Designing an antibody Fv against Sphingomonas ExbD

The target is the biopolymer transporter ExbD from Sphingomonas, or possibly a single domain of it. The binder is an antibody Fv with two chains, VH and VL, each numbered sequentially rather than by an antibody scheme.

Target sequence: MQPALPSTIIAALALALAGYATSRAAPAPFDIVVRGSAADCTIEVGGRTITPQELLATARPEAKPGRSARIRLDTNEVPYRCIGGAIYSLQSAGFEEVTVLDPQRRPLM

Starting design: VH: QVQLVQSGAEVKKPGASVKVSCKASGYTFTDSNIHWVRQAPGQGLEWMGYINPYSGRAKYNEKFKGKATMTSDTSASTAYMELSSLRSDDTAVYYCARIEFYDDGIAVYWGQGTTVTVSS VL: DIVMTQSPSTLSASVGDRVTITCKASQSIDNTLAWYQQKPGKAPKLLISDATRLQSGVPSRFSGSGSGTEFTLTISSLQPDDFATYFCQQGRSSAMTFGQGTKLEIK

Here is the predicted structure of the unmutated complex.
């Protein structure tokens, strides 16, 4: 993503436009960050680091009907097994739509 | 250890329905989705969708929306796939499958398959 | 959606031959490719995950290679037990997307 503006400015503008259109917007995605090296995969949720094994239990209360999940990758070098494991756990938690964002512009699902 | 055991073969007439079961054991049933895959005679494998036993919601391959209904019964650790308005080209072997990701690979556990034959 | 295309559709070979089967993805799936063996009347058996990772109990004559969009399954010296249908499957998306299969027949 080309970061021309700070995230807070973009978020504030989006909220203002939503207020003009309707009083209720779609639920914000459940966001996680997937990190990994040759040795390990790790997950970040709201600034807290958890293991891939903890992701299922952590994601279950977040998987409300109509809510999507979104996986952010910190670098181009995250092993793809870490990404697949995260998708699998989010789907098992109840998310029907899981989007993967990498540092480049290509969606993976 | 992990096992998926499916219901037996079915012979049906066009227009009928069929419900295939897949009983799971060896893991916590609500921790994984159960996928359904079909294979017509002499053909490849075709993903149909999955049921999430925790939420009770299914996701379908668009081709099978309105044709297949996927459900589960957590008290019986069993997933079901029902086909409606059967046609002769629904004749196939139907598999249930569970995918598990490990740090160093994946595992896929298959049911033994259920043959559904639709003939006049 | 990701489309997986295998070639050839049918391959005739003799015991002792070296054979290769190719799988092409319509877009990059990095290394998230699995290879399966299926014999008549049986469920598919996972041979290789992550393009190159041989599953436990699978003979070392089986190997996988490739990444991105092109992948190869190789059997270095065919044995009678290897005559079967082989499928690739991509693991990048939520759908289980399979190639159409390659039937390996005795010549």
């Amino acid at each position: 993503m080309q970061p021309a503006l700070p995230s807070t400015i973009i978020a504030a503008l989006a909220l203002a436009l939503a207020g003009y259109a309707t009083s209720r917007a779609a639920p914000a995605p459940f966001d996680i960050v997937v990190r990994g090296s040759a040795a390990d995969c790790t997950i970040e949720v709201g600034g807290r680091t958890i293991t891939p094994q903890e992701l299922l239990a952590t994601a279950r209360p977040e998987a409300k009907p109509g809510r999507s999940a979104r996986i952010r990758l910190d670098t181009n070098e995250v092993p793809y097994r870490c990404i697949g494991g995260a998708i699998y756990s989010l789907q098992s938690a109840g998310f029907e739509e899981v989007t993967v964002l990498d540092p480049q512009r290509r969606p993976l699902m | 250890q992990v096992q998926l055991v499916q219901s037996g073969a079915e012979v049906k007439k066009p227009g009928a329905s069929v419900k295939v079961s897949c009983k799971a054991s060896g893991y916590t049933f609500t921790d994984s989705n159960i996928h359904w895959v079909r294979q017509a005679p002499g053909q490849g494998l075709e993903w149909m969708g999955y049921i999430n036993p925790y939420s009770g919601r299914a996701k379908y391959n668009e081709k099978f929306k309105g044709k297949a209904t996927m459900t589960s019964d957590t008290s019986a650790s069993t997933a079901y796939m029902e086909l409606s308005s059967l046609r002769s080209d629904d004749t196939a072997v139907y598999y249930c499958a569970r995918i598990e990701f490990y740090d160093d690979g994946i595992a896929v556990y298959w049911g033994q398959g259920t043959t559904v034959t639709v003939s006049s | 959606d990701i489309v997986m295309t295998q070639s050839p559709s049918t391959l005739s070979a003799s015991v002792g031959d070296r054979v290769t089967i190719t799988c092409k993805a319509s877009q990059s799936i990095d290394n998230t490719l699995a290879w399966y063996q299926q014999k008549p009347g049986k469920a598919p058996k996972l041979l290789i995950s992550d393009a190159t990772r041989l599953q436990s109990g699978v003979p070392s004559r089986f190997s996988g290679s490739g990444s991105g969009t092109e992948f190869t399954l190789t059997i270095s010296s065919l044995q009678p037990d290897d005559f079967a249908t082989y499928f690739c499957q991509q693991g990048r998306s939520s759908a289980m997307t399979f190639g159409q299969g390659t039937k390996l027949e005795i010549k």

The site is largely helical, with loops at its edges. In the starting design, VH meets target Leu56, Arg60 and several residues between Arg81 and Glu96, while VL meets target Tyr80. All structures and binding effects here are model predictions, and experiments might show something different. Each round makes one mutation in the baseline, the best design so far, and is judged against it.

Round 1. VH Asn33, in CDR-H1, grazes target Gln91 and Ser92. What happens when N33F replaces its small amide with an aromatic ring? Result: The mutation is predicted to impair binding severely, and the starting design remains the baseline. The variant has no reliable pose, so its contacts are unknown. One possibility is that the ring needs more room than this position offers.

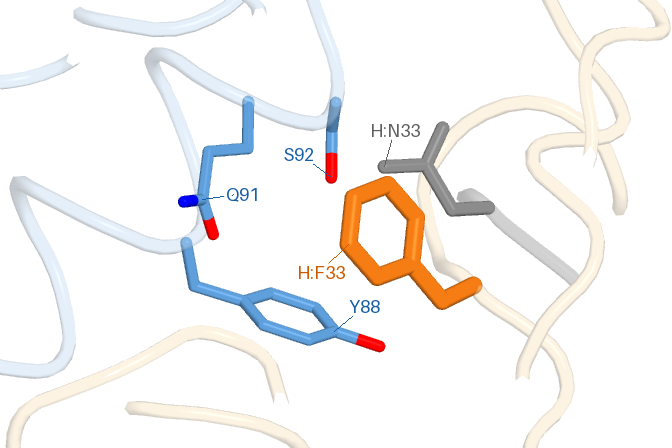
VH N33F beside target Tyr88, Gln91 and Ser92, with the old side chain in gray, the new one in orange and target residues in blue. These views use one predicted model apiece and draw its polar contacts as dashes; the description keeps to bonds found in a majority of the models.

Round 2. VH Tyr50, in CDR-H2, makes light contact with target Gln91, Phe95 and Glu96. How does the smaller, aliphatic side chain of Y50L fare? Result: This is a predicted loss, so tyrosine stays. The variant cannot be placed on the target with confidence. The flat ring may help shape the binding surface in a way that branched leucine cannot.

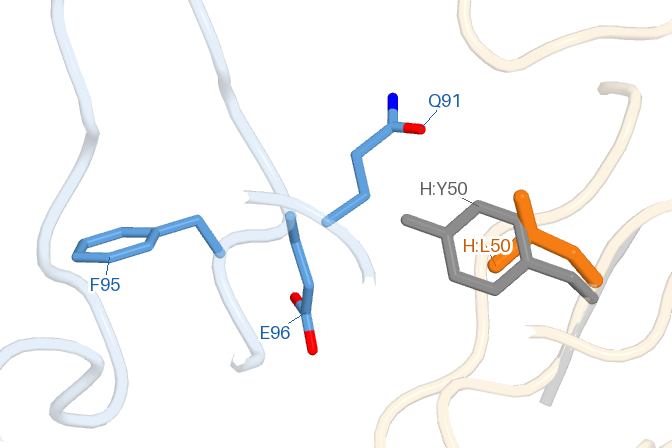
VH Y50L laid onto the earlier design's pose, with target Gln91, Phe95 and Glu96.

Round 3. VL Arg92, in CDR-L3, brushes target Ile87 and Leu108. What comes of R92F, which trades a positive charge for a nonpolar ring? Result: Binding is predicted to improve, and R92F enters the baseline. VL Phe92 only skims target Ile87, so the contacts do not explain the gain. These hydrophobic surroundings may simply suit an uncharged side chain better.

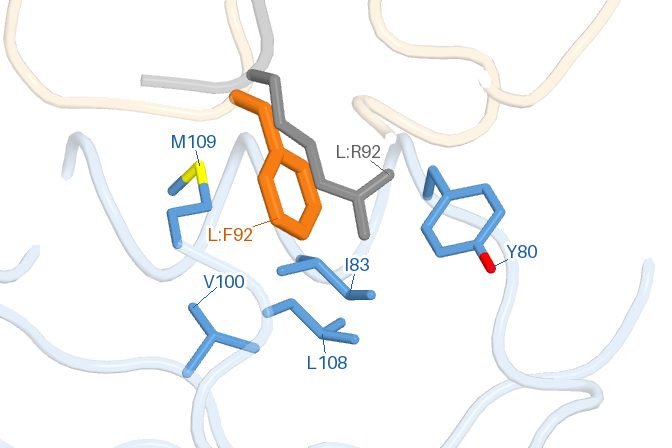
VL R92F with target Tyr80, Ile83, Val100, Leu108 and Met109.

Round 4. VH Asn52, in CDR-H2, hydrogen-bonds to the backbone of target Gln91 and Ser92. What does a phenyl ring do here, in N52F? Result: The predicted loss is large, and the mutation is dropped. No dependable pose emerges. Phenylalanine's side chain cannot make the amide's hydrogen bonds, which is a likely cause, and its bulk may add to the cost.

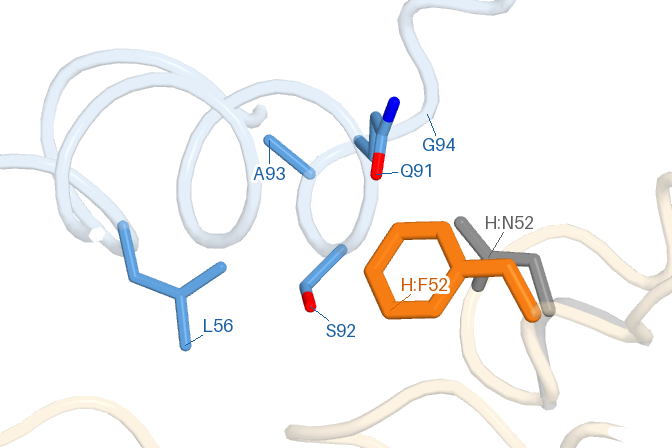
VH N52F laid onto the earlier design's pose, with target Leu56, Gln91, Ser92, Ala93 and Gly94.

Round 5. N52E puts a longer, acidic side chain in place of VH Asn52 and its bonds to the backbone of target Gln91 and Ser92. How does this compare with the baseline? Result: It too is predicted to impair binding greatly, and asparagine stays. The pose is again uncertain. Charged glutamate accepts hydrogen bonds but cannot donate one to a backbone carbonyl, so the position probably needs a short donor and not just polarity.

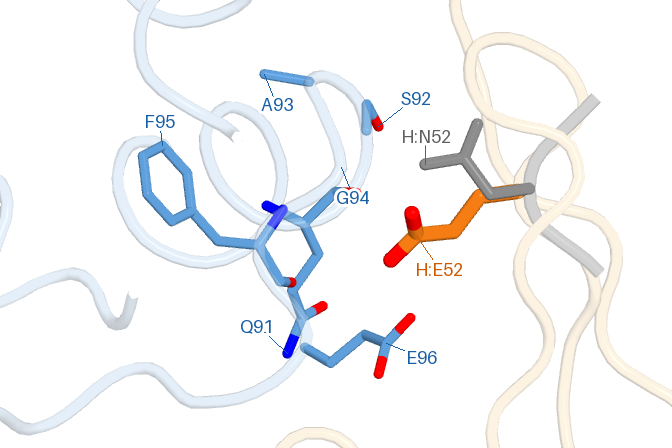
VH N52E laid onto the earlier design's pose, with target Gln91 through Glu96.

Round 6. In the current baseline, VH Ser32 of CDR-H1 just reaches target Ser92. What is the effect of S32T, which keeps the hydroxyl and adds a methyl group? Result: Predicted binding is about the same, and the baseline keeps serine. VH Thr32 rests against target Tyr88, and the pose shifts. An added contact need not bring a net benefit, perhaps because the rearrangement offsets it.

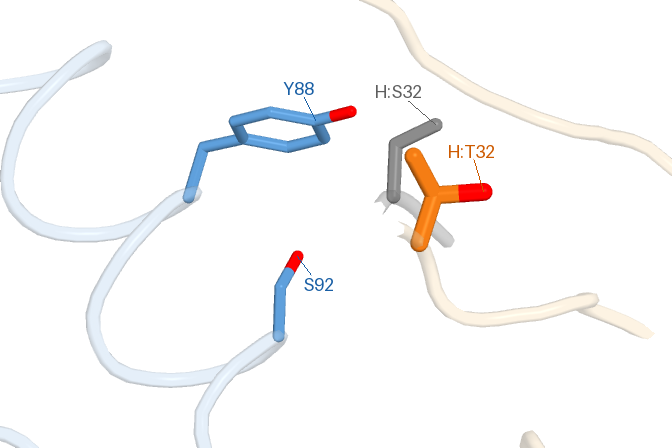
VH S32T with target Tyr88 and Ser92.

Round 7. VH Asn33 still lightly touches target Gln91 and Ser92. How does N33F behave now that the baseline carries VL Phe92? Result: Once more there is a large predicted loss, and the baseline holds. No trustworthy pose is found. The VL mutation apparently does nothing to make a ring acceptable at this VH position.

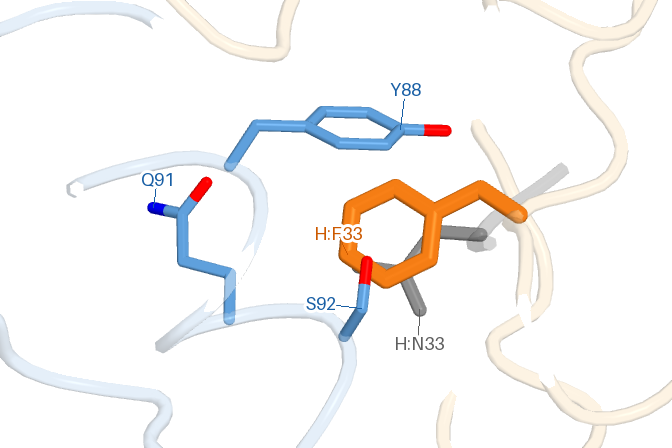
VH N33F with target Tyr88, Gln91 and Ser92.

Round 8. VH Asp103, in CDR-H3, hydrogen-bonds to target Gln53 and, through its own backbone, to target Arg81. What follows when D103P puts a rigid proline into the loop? Result: There is little predicted change, and aspartate is retained. VH Pro103 keeps the backbone bond to Arg81 but not the bond to Gln53. As the pose shifts, VL Phe92 settles against target Ile87, while VH Arg57 loses its hydrogen bond to the backbone of target Gly94. These changes may roughly cancel.

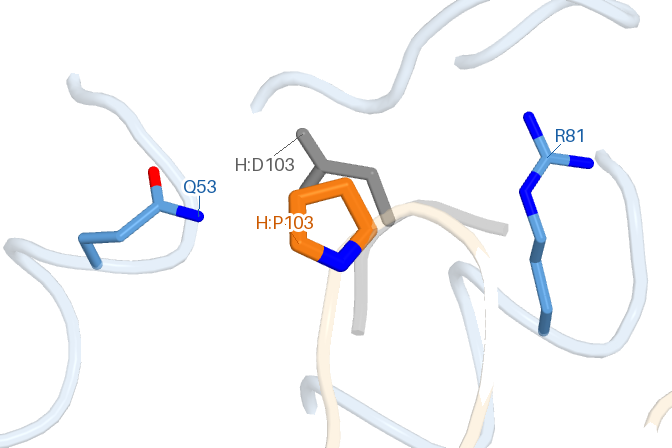
VH D103P with target Gln53 and Arg81.

Round 9. VH Ser55, in CDR-H2, has no lasting contact with the target. Does swapping its hydroxyl for an amide, in S55N, matter? Result: A predicted gain brings S55N into the baseline. VH Asn55 only grazes target Gly94, but the pose shifts. VH Asn33 now hydrogen-bonds to the backbone of target Gln91, VL Asp50 bonds to the backbone of target Tyr80, and VH Ile106 packs against that tyrosine. Meanwhile, VH Arg57 loses its bond to the Gly94 backbone, and VL Asp30 stops packing against Tyr80. The benefit probably comes from this reseating more than from the new side chain's own contact.

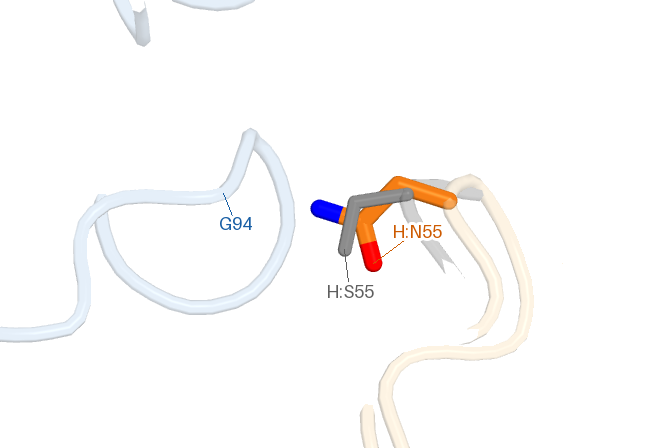
VH S55N with target Gly94.

Round 10. VL Thr32, in CDR-L1, lies against target Tyr80. What does T32V do, keeping the branched shape but replacing the hydroxyl with a methyl group? Result: Predicted binding hardly moves, so threonine stays. Valine also lies against Tyr80, although VH Phe101 loses its packing against target Arg81 and VL Asp50 its bond to the Tyr80 backbone. In this baseline, a similar shape seems to be enough.

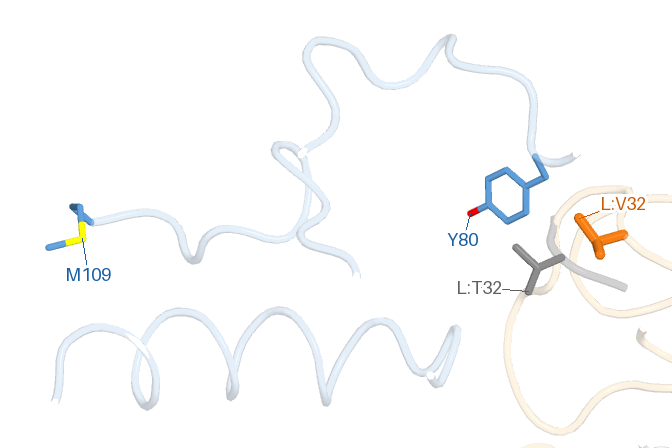
VL T32V with target Tyr80 and Met109.

Round 11. VH Arg57, in CDR-H2, forms a salt bridge with target Glu96. How does R57K, another positive side chain, compare? Result: Lysine is predicted to impair binding and is not kept. It makes only faint contact with Glu96, and the salt bridge is gone. The bonds from VH Asn33 to the target Gln91 backbone and from VL Asp50 to the target Tyr80 backbone also disappear. Arginine's longer reach and broad guanidinium group probably matter along with its charge.

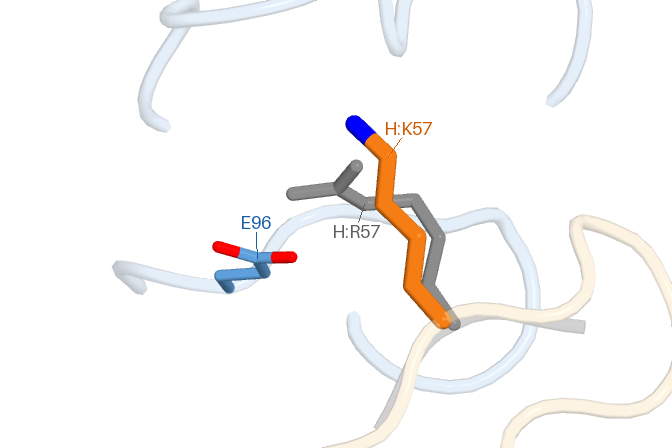
VH R57K with target Glu96.

Round 12. VL Ser28, in CDR-L1, skims target Leu108. What happens with the somewhat larger polar side chain of S28N? Result: The prediction is essentially neutral, and the baseline is unchanged. VL Asn28 makes no consistent target contact, and VL Asp50 loses its bond to the backbone of target Tyr80. The position is probably too peripheral for this swap to count.

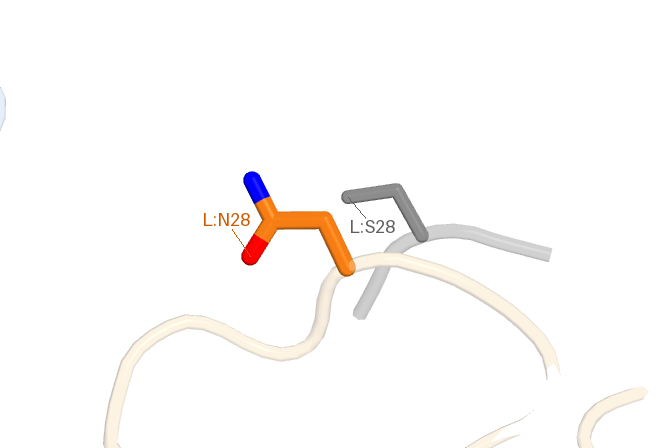
VL S28N, with no target residue close enough to be drawn.

Round 13. VL Asp30, in CDR-L1, now has only a glancing contact with target Leu108. What comes of D30S, which shortens the side chain and removes its charge? Result: The mutation is predicted to improve binding and joins the baseline. VL Ser30 both hydrogen-bonds to target Tyr80 and packs against it, although VH Ile106 loses its packing against Tyr80 and VH Phe101 its packing against target Arg81. A small, neutral hydroxyl is likely easier to seat beside the aromatic ring than a carboxylate, which is costly to strip of water.

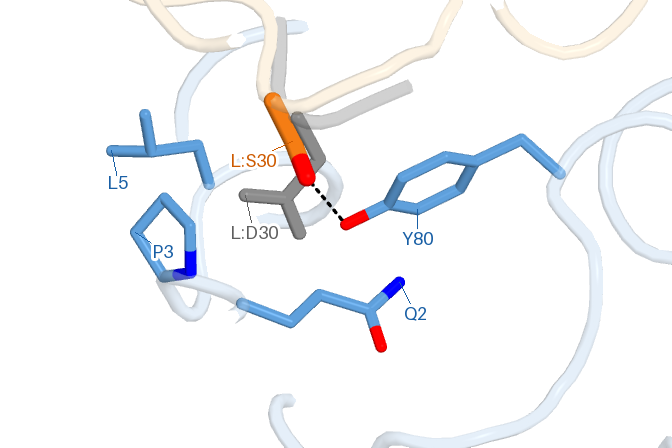
VL D30S, with the old binder laid onto the new pose, near target Gln2, Pro3, Leu5 and Tyr80.

Round 14. VH Asn52 still bonds to the backbone of target Gln91 and Ser92. How does N52F fare in a baseline that now includes VH Asn55 and VL Ser30? Result: It gives a predicted loss, and asparagine remains. The complex adopts a different pose, with VH Phe52 against target Tyr88, Gln91 and Ser92. That packing apparently does not repay the missing hydrogen bonds.

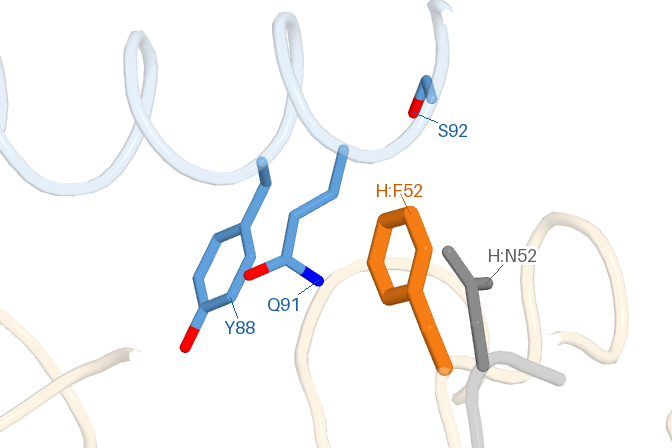
VH N52F, with the old binder laid onto the new pose, near target Tyr88, Gln91 and Ser92.

Round 15. VH Asn33 now packs against target Ser92 and hydrogen-bonds to it through its own backbone. What does N33F do in this setting? Result: Predicted binding falls sharply, and the mutation is set aside. The variant again lacks a reliable pose. The same outcome in three baselines suggests a local cause, most plausibly too little space for the ring.

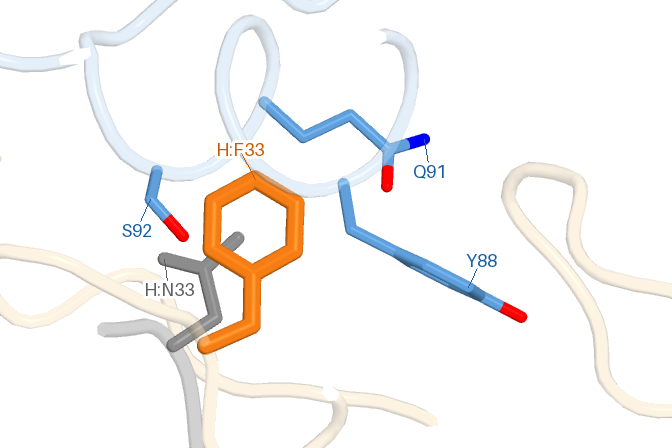
VH N33F laid onto the earlier design's pose, with target Tyr88, Gln91 and Ser92.

Round 16. VL Ser30 packs against target Tyr80 and shares a hydrogen bond with it. How does a larger, hydrophobic side chain do, in S30L? Result: Leucine is predicted to impair binding, so serine stays. VL Leu30 rests on target Leu108 and gives up both contacts with Tyr80. Since aspartate also ranks below serine, the position seems to favor a small, uncharged residue that can hydrogen-bond.

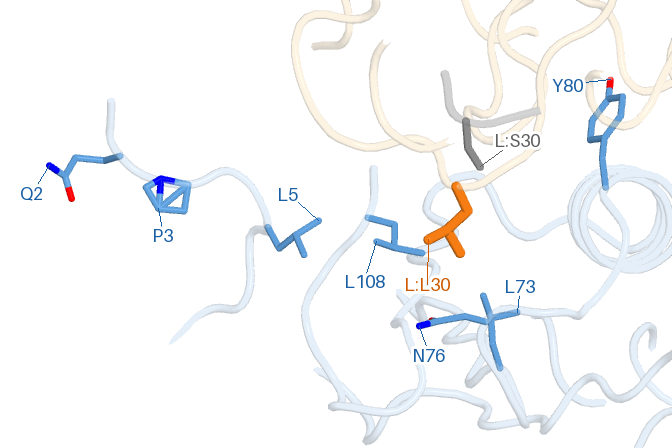
VL S30L with nearby target residues, including Tyr80 and Leu108.

Round 17. VL Thr32 continues to lie against target Tyr80. What is the effect of T32V with VL Ser30 nearby? Result: This time it is a predicted loss, and threonine is kept. Valine still meets Tyr80, but the pose shifts. VH Phe101 and Ile106 gain packing against Tyr80, and the backbone of VH Asp31 gains a hydrogen bond to target Ser92. These added contacts do not explain the loss, though the contrast with round 10 suggests that the hydroxyl's value depends on its neighbors.

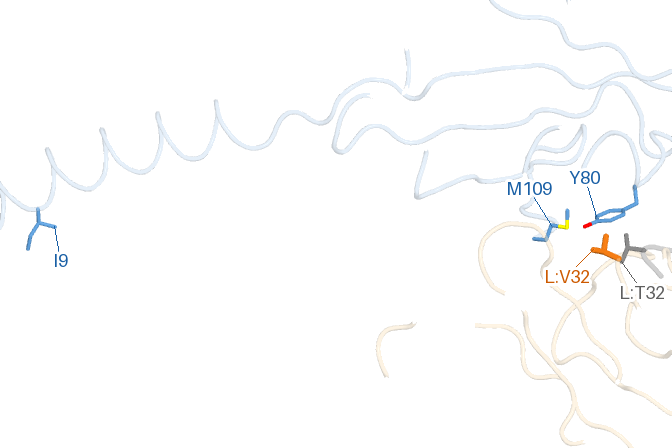
VL T32V with target Ile9, Tyr80 and Met109.

The best design is the baseline set in round 13, carrying VL R92F, VH S55N and VL D30S. Together they give a large predicted gain over the start, and the interface is modelled with moderate confidence.

Final design: VH: QVQLVQSGAEVKKPGASVKVSCKASGYTFTDSNIHWVRQAPGQGLEWMGYINPYNGRAKYNEKFKGKATMTSDTSASTAYMELSSLRSDDTAVYYCARIEFYDDGIAVYWGQGTTVTVSS VL: DIVMTQSPSTLSASVGDRVTITCKASQSISNTLAWYQQKPGKAPKLLISDATRLQSGVPSRFSGSGSGTEFTLTISSLQPDDFATYFCQQGFSSAMTFGQGTKLEIK

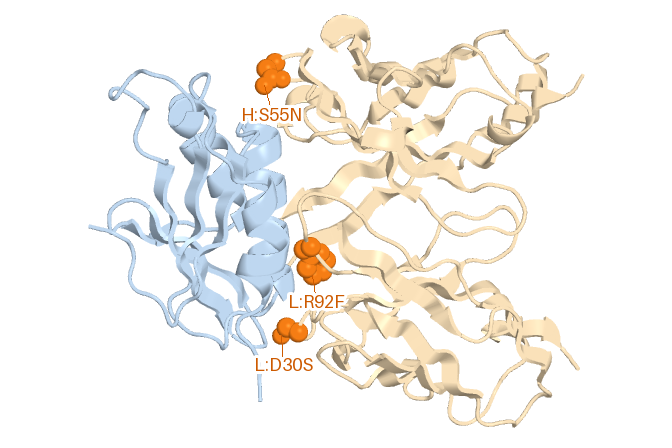
The whole final complex, with the target in pale blue, the binder in pale orange and the side chains that differ from the start as orange spheres.

What does this target want from a binder? Around target Gln91 and Ser92, the predictions favor compact amides at VH Asn33 and Asn52, the latter bonding to the target backbone, with the ring of VH Tyr50 alongside. They favor arginine at VH 57 for the salt bridge to target Glu96. At target Tyr80, they favor the small hydroxyl side chains of VL Ser30 and Thr32. VH Asn55 and VL Phe92 are also preferred, perhaps indirectly, since neither makes much contact.

Other parts of the modelled interface are not tested by mutation. VH Phe101 sits in a largely hydrophobic patch that includes target Ile43, Pro52, Leu55 and Ala86, and VH His35 and Ile99 pack against target Tyr88. VH Asp31 and VL Asp50 form salt bridges with target Arg60 and Arg81, respectively.

The predictions argue most strongly against phenylalanine at VH 33 and phenylalanine or glutamate at VH 52. They also disfavor leucine at VH 50 and aspartate or leucine at VL 30. Even conservative swaps, such as lysine at VH 57 or valine at VL 32 alongside VL Ser30, bring predicted losses, so each mutation is best judged in the design that will carry it.